Side-chain swaps in a minibinder against an ABM domain protein

An arginine on a helix marked the chosen site on the target, an ABM domain-containing protein from Mycoplasmatota. Around it lay charged groups, nonpolar side chains and backbone available for hydrogen bonding. All structures and binding effects described here were computed, not measured.

Target sequence: MIFVKATTYVINPEKMKPFLDYLYVLTKKTRMLEMNLSFEYGIQEDDKVVLVERWSTEKDCQDYLRNPEFKEEIETLEKMSKKVINLYQFTTIK

Starting binder, 92 residues: DRMLRLIEELIREAEEDDVDPEVRYKLKVLRKYYRAGAGAASFFAPGGSNPVRQRFQRLLYRLQFQLEEYPDSPEAAEEMRSILEQMLEMFQ

A model of the two together, with the target as the first chain:
Amino acid sequence: MIFVKATTYVINPEKMKPFLDYLYVLTKKTRMLEMNLSFEYGIQEDDKVVLVERWSTEKDCQDYLRNPEFKEEIETLEKMSKKVINLYQFTTIK
Amino acid sequence: DRMLRLIEELIREAEEDDVDPEVRYKLKVLRKYYRAGAGAASFFAPGGSNPVRQRFQRLLYRLQFQLEEYPDSPEAAEEMRSILEQMLEMFQ
């Protein structure tokens, strides 16, 4: 069983480059966490970035969001966005 | 544990080389399952020679070869995904 979370960030196009530069650094740090199983993103249209995360458990994702080392960086990423959409999340059956 | 150290080394190498995202993911899932089962005799039959453990080890060495020699090859990525699927099935 694995926790899956997908997020869409709607970005002002002029802020896309600094957003992606920031997200790259966050990605490399996040992937170093033992309980992070994947952390992948891509551009959708001119103005959206979709991030898909996989975690060993939902609790591990919640602990990541509350971790002071990551919390400010995640909040900064959201502040760089016009809108943040929770696309889907679920725990796999197998 | 020699196999766990190799799995962890392959995870680091796959991340550094930006190997196929599905391969990177399955390696971390493999580590998760290996750690959960590593101390349990149920994963490997007790006794001297263990054919399940030997098959797992051979698959792991094949995986290592593909990842280190062909980190950017789409064909190698397909092979690595297949190897990892076979290894993960052993924990069913």
């Amino acid at each position: 069983m694995i926790f899956v979370k997908a997020t869409t960030y709607v970005i002002n196009p002029e802020k896309m480059k600094p957003f992606l530069d920031y997200l790259y650094v966050l990605t490399k740090k996040t992937r170093m966490l033992e309980m992070n199983l994947s952390f992948e993103y891509g551009i959708q249209e001119d103005d959206k970035v979709v991030l898909v995360e996989r975690w060993s458990t939902e609790k591990d994702c919640q602990d990541y969001l509350r971790n002071p080392e990551f919390k400010e960086e995640i909040e900064t990423l959201e502040k760089m966005s016009k809108k943040v959409i929770n696309l889907y999340q679920f725990t796999t059956i197998k | 544990d020699r196999m766990l150290r190799l799995i962890e080394e392959l995870i680091r190498e796959a991340e550094e080389d930006d190997v196929d995202p599905e391969v990177r993911y399955k390696l971390k899932v493999l580590r998760k399952y290996y750690r959960a089962g590593a101390g349990a005799a149920s994963f490997f039959a007790p006794g001297g020679s263990n054919p399940v453990r030997q098959r797992f080890q051979r698959l792991l060495y094949r995986l290592q070869f593909q990842l280190e020699e062909y980190p950017d090859s789409p064909e190698a990525a397909e092979e690595m995904r297949s190897i990892l699927e076979q290894m993960l099935e052993m924990f069913q």

That arginine was target Arg31. The binder faced the site mainly with helix 2, helped by helix 1 and the loop between them. Each variant was compared with its parent, the best design at the time, and every swap refers to the binder.

1. E15K+R24M was predicted to reduce affinity sharply. In the parent, binder Glu15 on helix 1 had rested against target Arg31 and formed a salt bridge with it, while binder Arg24 on helix 2 bridged to target Glu40 despite also lying near Arg31. The variant could not be placed reliably. Losing both charge pairs may have been responsible.

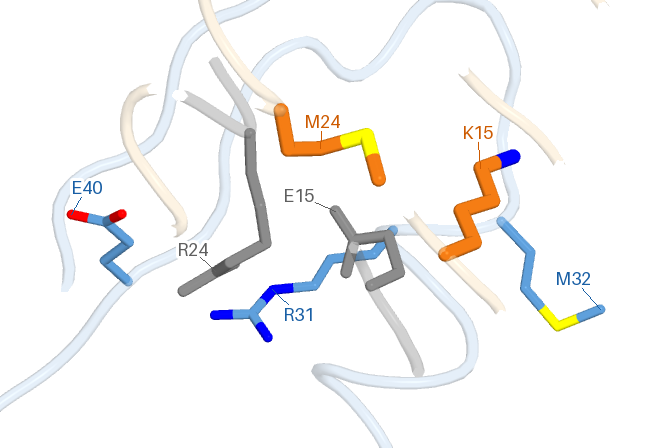
E15K+R24M beside target Arg31, Met32 and Glu40, with old side chains gray, new ones orange and target residues blue. Only one of the repeated predictions is pictured each time, with dashes for its possible hydrogen bonds; the description keeps to bonds found in a majority of the models.

2. Swapping in Y25M+V29I gave a much weaker predicted binder, with no dependable binding position. On helix 2, binder Tyr25 had lain against target Ile2, Leu37, Ser38 and Arg54, while Val29 grazed Ile2 and Leu37. Flexible methionine may have covered that patch less well than a flat ring, though Ile29 could also have contributed.

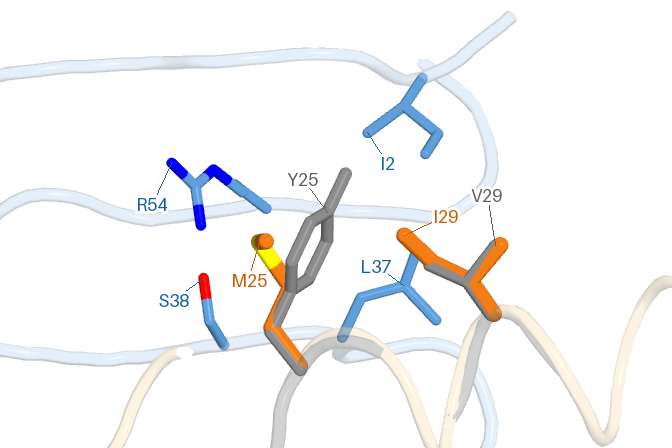
Y25M+V29I, overlaid on the parent's pose, with target Ile2, Leu37, Ser38 and Arg54.

3. Variant E15M+Y25E showed a large loss in computed affinity, and its placement was uncertain. Binder Met15 could not keep the salt bridge to target Arg31. Glu25 replaced the ring with a charge, probably a poor match for target Ile2 and Leu37 even with Arg54 nearby.

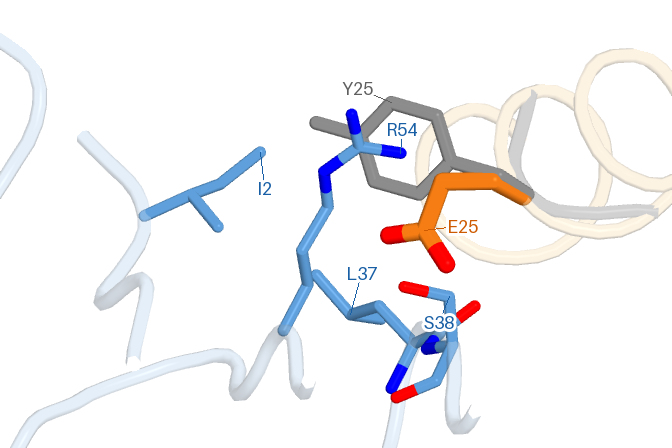
Y25E, overlaid on the parent's pose, with target Ile2, Leu37, Ser38 and Arg54.

4. With L63V, the modelled complex was about as tight as the parent's. Neither leucine nor the smaller valine at this helix 3 position touched the target consistently. The swap was not kept.

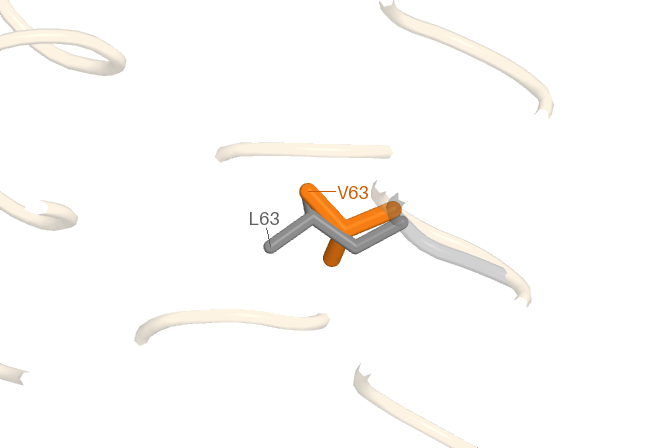
L63V, with no target residue close enough to draw.

5. Predicted engagement of the target by E15K+Y25K waned steeply, and no trustworthy arrangement emerged. The binder lost both its Glu15 salt bridge and its Tyr25 ring. The new lysines would have faced target Arg31 and Arg54, so repulsion may have added to the loss.

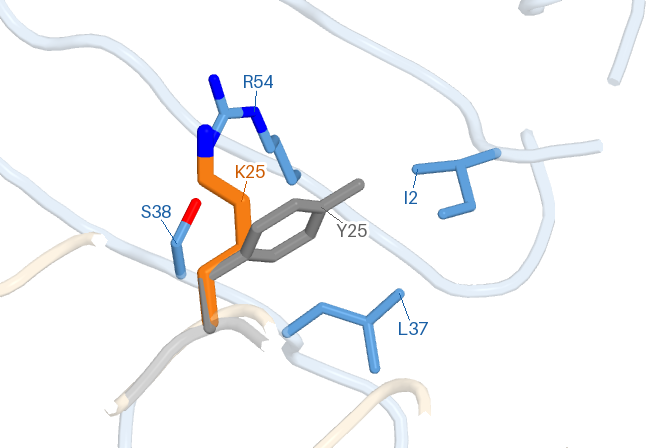
Y25K, overlaid on the parent's pose, with target Ile2, Leu37, Ser38 and Arg54.

6. In the E15K+R24D variant, the binder's computed hold was far weaker and its position unresolved. Both swaps reversed a charge, potentially setting Lys15 against target Arg31 and Asp24 against target Glu40. Their separate costs could not be told apart.

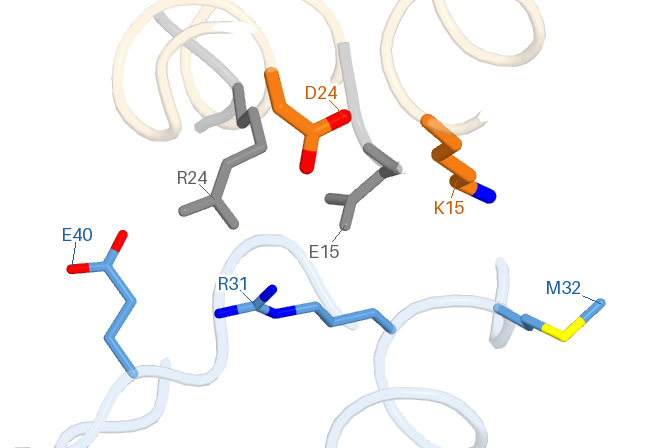
E15K+R24D with target Arg31, Met32 and Glu40.

7. E15Q+Y25E was predicted to lower affinity greatly, again without a credible placement. Binder Gln15 kept glutamate's size but lacked the charge that paired with target Arg31. Every variant lacking Tyr25 had fared badly, which pointed to the ring, although each had carried a second swap.

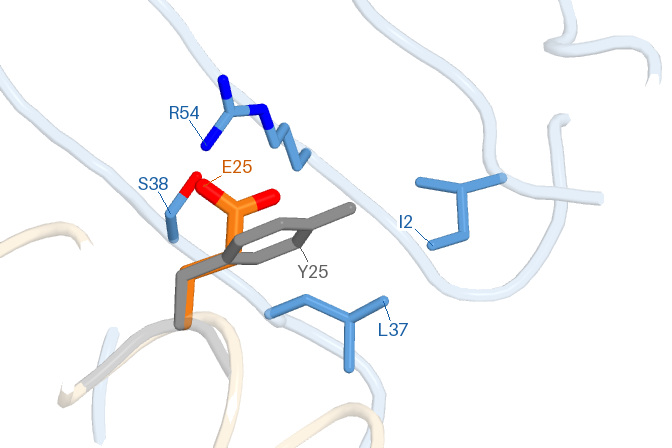
Y25E, laid onto the parent's pose, with target Ile2, Leu37, Ser38 and Arg54.

8. Swapping in E15L produced a stronger predicted binder, which became the parent. Leu15 gave up the salt bridge but still rested against target Arg31. Arginine has a hydrocarbon stem beneath its charged tip, and leucine plausibly suited that surface. The bridge was therefore dispensable, suggesting that its removal alone did not explain the earlier losses.

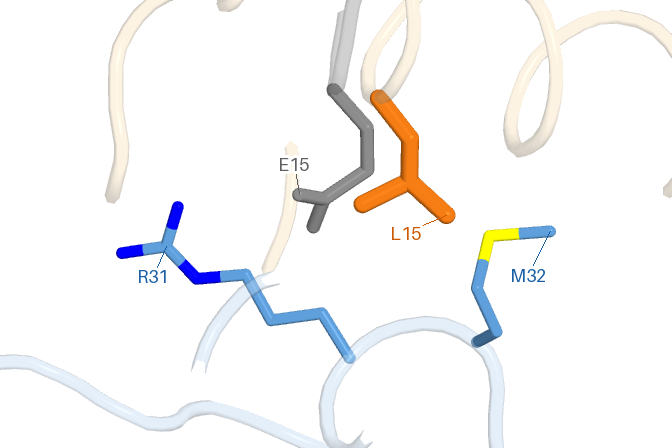
E15L with target Arg31 and Met32.

9. Variant F65G+R81N brought a gain in computed affinity and was carried forward. Binder positions 65, on helix 3, and 81, on helix 4, made no sustained contact with the target before or after. Elsewhere, binder Glu22 gained a salt bridge to target Arg54. A small shift in the helices might have allowed this, but neither swap could be credited alone.

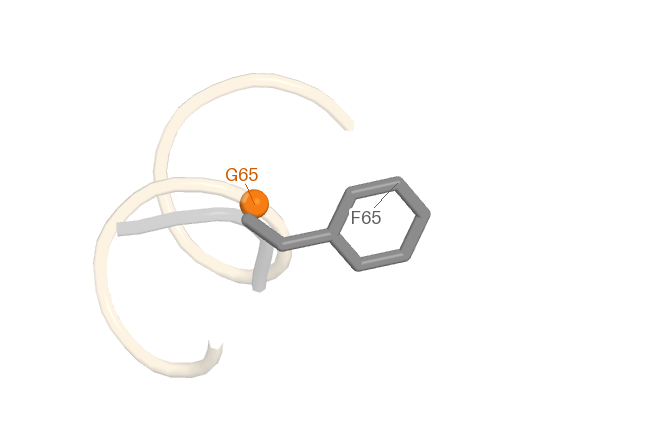
F65G, with no target residue near enough to show.

10. When D18R+R24K was introduced, the modelled complex was much weaker. Binder Asp18, in the loop, had been bridging to target Arg31, whereas Arg18 found no lasting partner. Lys24 lost the bridge to target Glu40 yet stayed near the like charge of Arg31. Binder Leu15 also left Arg31, and binder Lys28 lost a hydrogen bond to the target Leu33 backbone. New bridges from binder Asp17 to target Lys28 and Arg31 evidently did not compensate.

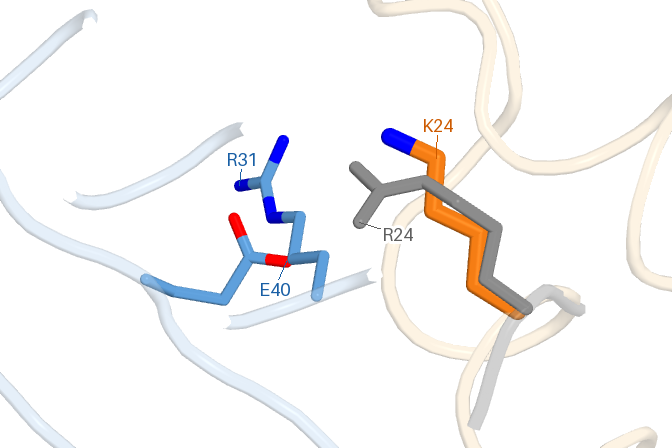
R24K with target Arg31 and Glu40.

11. Predicted engagement by the V29Y variant declined. Binder Val29 had only brushed target Leu37, while Tyr29 pressed against target Ile2. The new contact brought no net benefit, perhaps because the ring was too bulky for this edge of the patch.

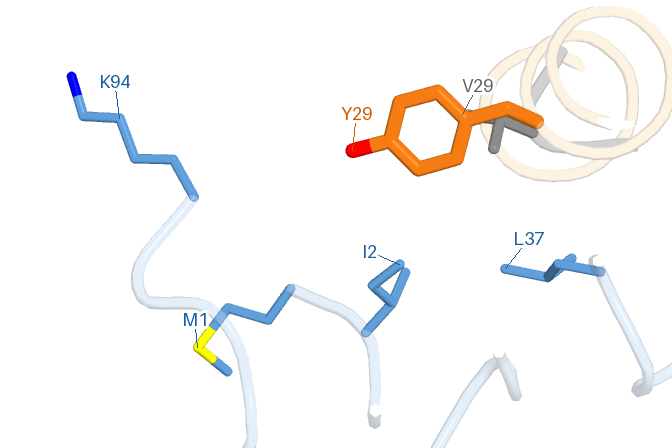
V29Y with target Met1, Ile2, Leu37 and Lys94.

12. In the E22D+K28L variant, the computed hold was far weaker, with no reliable placement. On helix 2, binder Lys28 had hydrogen-bonded to the backbone of target Arg31, Leu33 and Asn36 while lying against Leu37. A leucine side chain cannot donate those bonds. The shorter Asp22 may also have struggled to reach target Arg54.

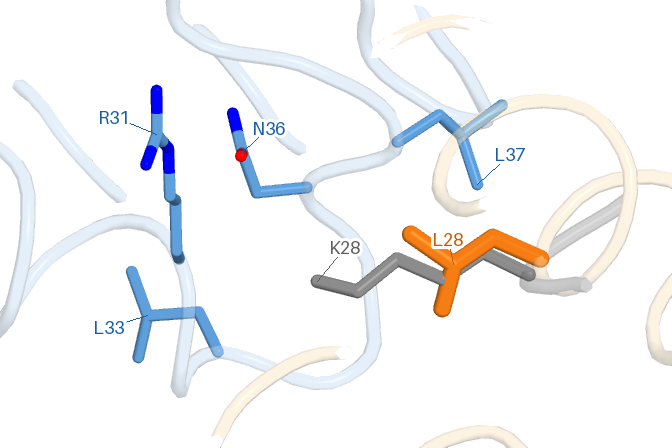
K28L with target Arg31, Leu33, Asn36 and Leu37.

13. K32Y+R35Y was predicted to cut affinity severely and left the binding position uncertain. Farther along helix 2, binder Lys32 had skimmed target Met1 and Ser56, and Arg35 had bridged to target Glu34. Two rigid rings may have fitted poorly where flexible side chains had sat.

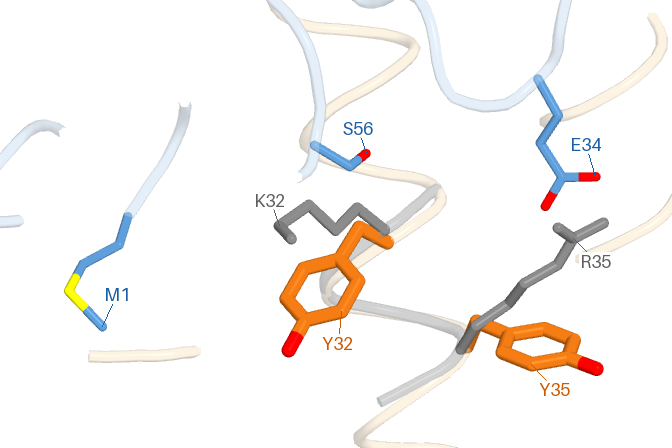
K32Y+R35Y, overlaid on the parent's pose, with target Met1, Glu34 and Ser56.

14. Swapping in P21A+Q66L gave a stronger predicted binder, the new parent. Ala21, early in helix 2, lay against target Glu40 just as proline had. Position 66, on helix 3, had no regular target contact with either side chain. The contacts did not explain the gain, which may have come from within the binder's fold.

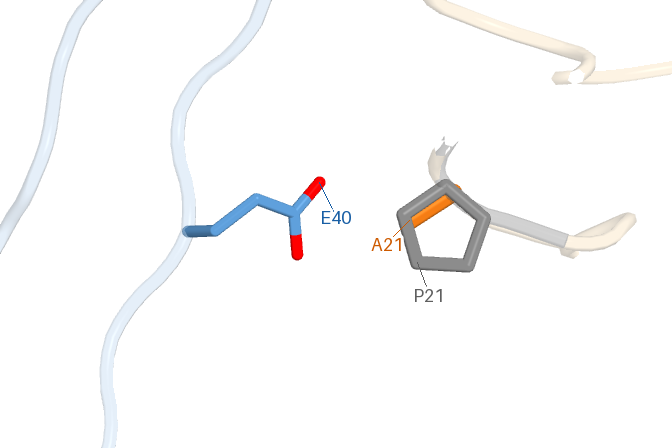
P21A with target Glu40.

15. Variant V29I showed a loss in computed affinity. Binder Ile29 lightly touched target Ile2 as well as Leu37, but binder Glu22 lost its bridge to target Arg54 and Tyr25 lost contact with target Ser38. As with tyrosine, extra bulk here seemed unhelpful, possibly nudging helix 2 out of place.

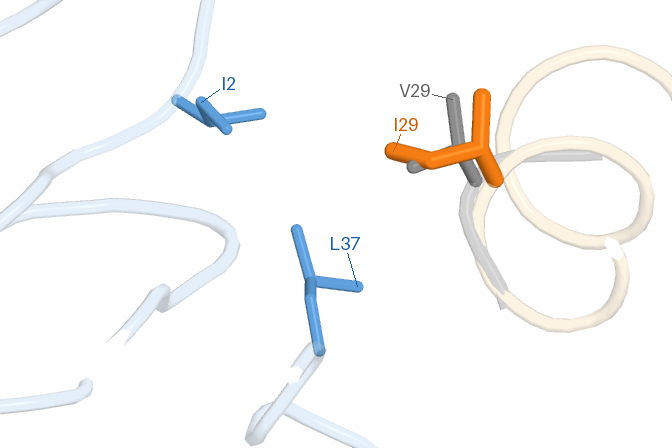
V29I with target Ile2 and Leu37.

16. With E85D, the modelled complex was essentially no different. The swap shortened an acidic side chain on binder helix 4, and neither form held any contact with the target. The parent was retained.

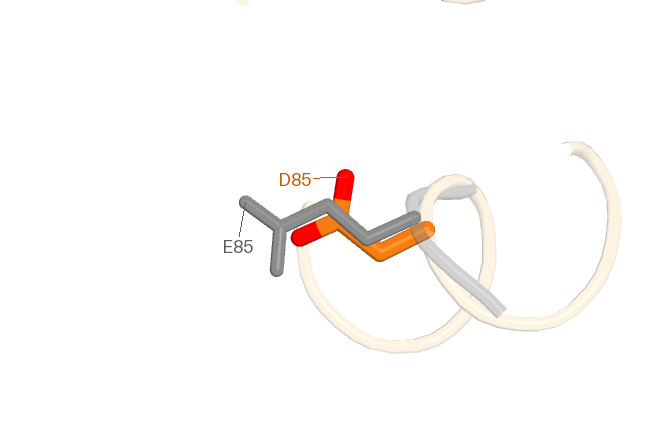
E85D, with no target residue in drawing range.

17. Predicted engagement by the A45G variant persisted about unchanged. Removing a methyl group from this binder loop neither made nor broke a stable target contact, and the swap was set aside.

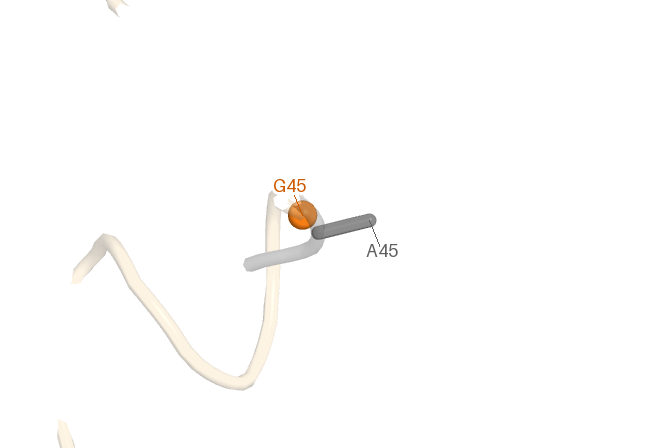
A45G, with no target residue close enough to draw.

18. In the N50S variant, the computed hold was much the same. One small polar residue replaced another in a binder loop, neither engaging the target steadily. The parent stood.

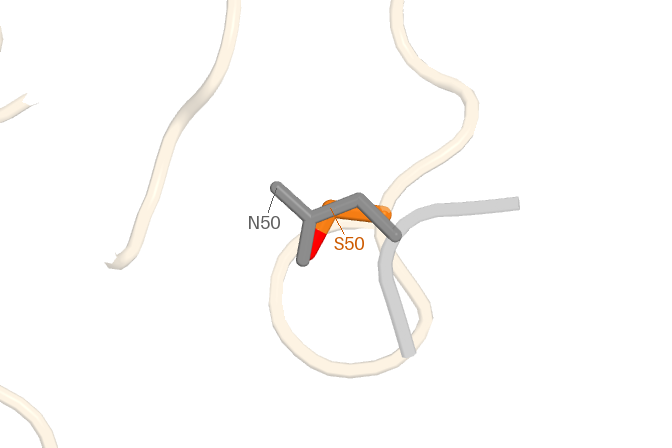
N50S, with no target residue near enough to show.

19. R35Q was predicted to roughly preserve affinity and was not adopted. Binder Arg35's salt bridge to target Glu34 gave way to a glancing touch from glutamine. That bridge apparently added little, so the loss with K32Y+R35Y more likely reflected one or both tyrosines, or the removal of Lys32.

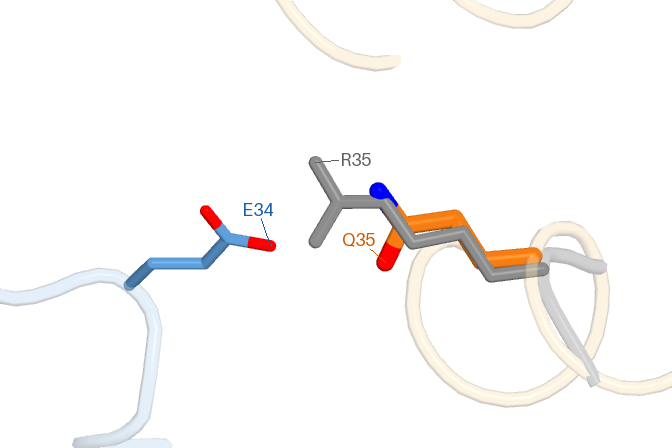
R35Q with target Glu34.

The best design came from variant 14 and carried E15L+P21A+F65G+Q66L+R81N. It was predicted to bind far better than the starting design, with a confidently modelled interface.

Final binder: DRMLRLIEELIREALEDDVDAEVRYKLKVLRKYYRAGAGAASFFAPGGSNPVRQRFQRLLYRLQGLLEEYPDSPEAAEEMNSILEQMLEMFQ

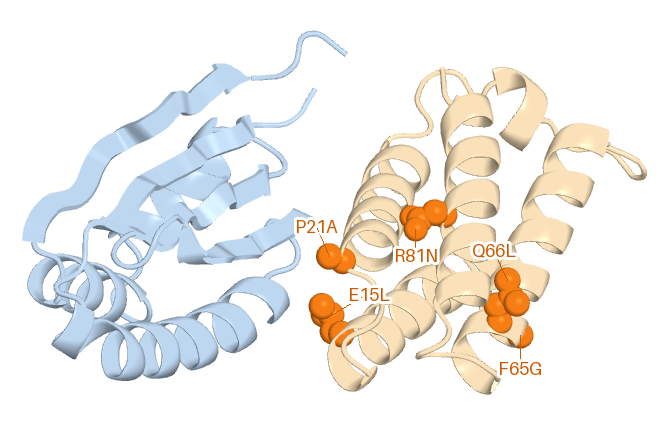
The final complex, with the target pale blue, the binder pale orange and side chains that differ from the start as orange spheres.

The predictions favored an interface built on binder helix 2. Tyr25 spread its ring over target Ile2, Leu37, Ser38 and Arg54, and binder Lys28 donated hydrogen bonds to the backbone of target Arg31, Leu33 and Asn36. Binder Arg31 similarly bonded to the backbone of target Glu34, but was never varied. Around these, the favored charges were binder Asp18 facing target Lys28 and Arg31, Glu22 facing target Arg54, and Arg24 facing target Glu40. Support for Tyr25, Lys28 and these three charges came from contacts and paired swaps, so their individual worth remained uncertain.

Single swaps gave clearer guidance: the predictions preferred nonpolar leucine to glutamate at binder position 15, against target Arg31, preferred valine to larger residues at 29, and accepted arginine or glutamine at 35. They argued against replacing the Tyr25 ring or the Lys28 amine, placing positive charge at 15 or 18, substituting Arg24, crowding position 29, or putting tyrosines at both 32 and 35.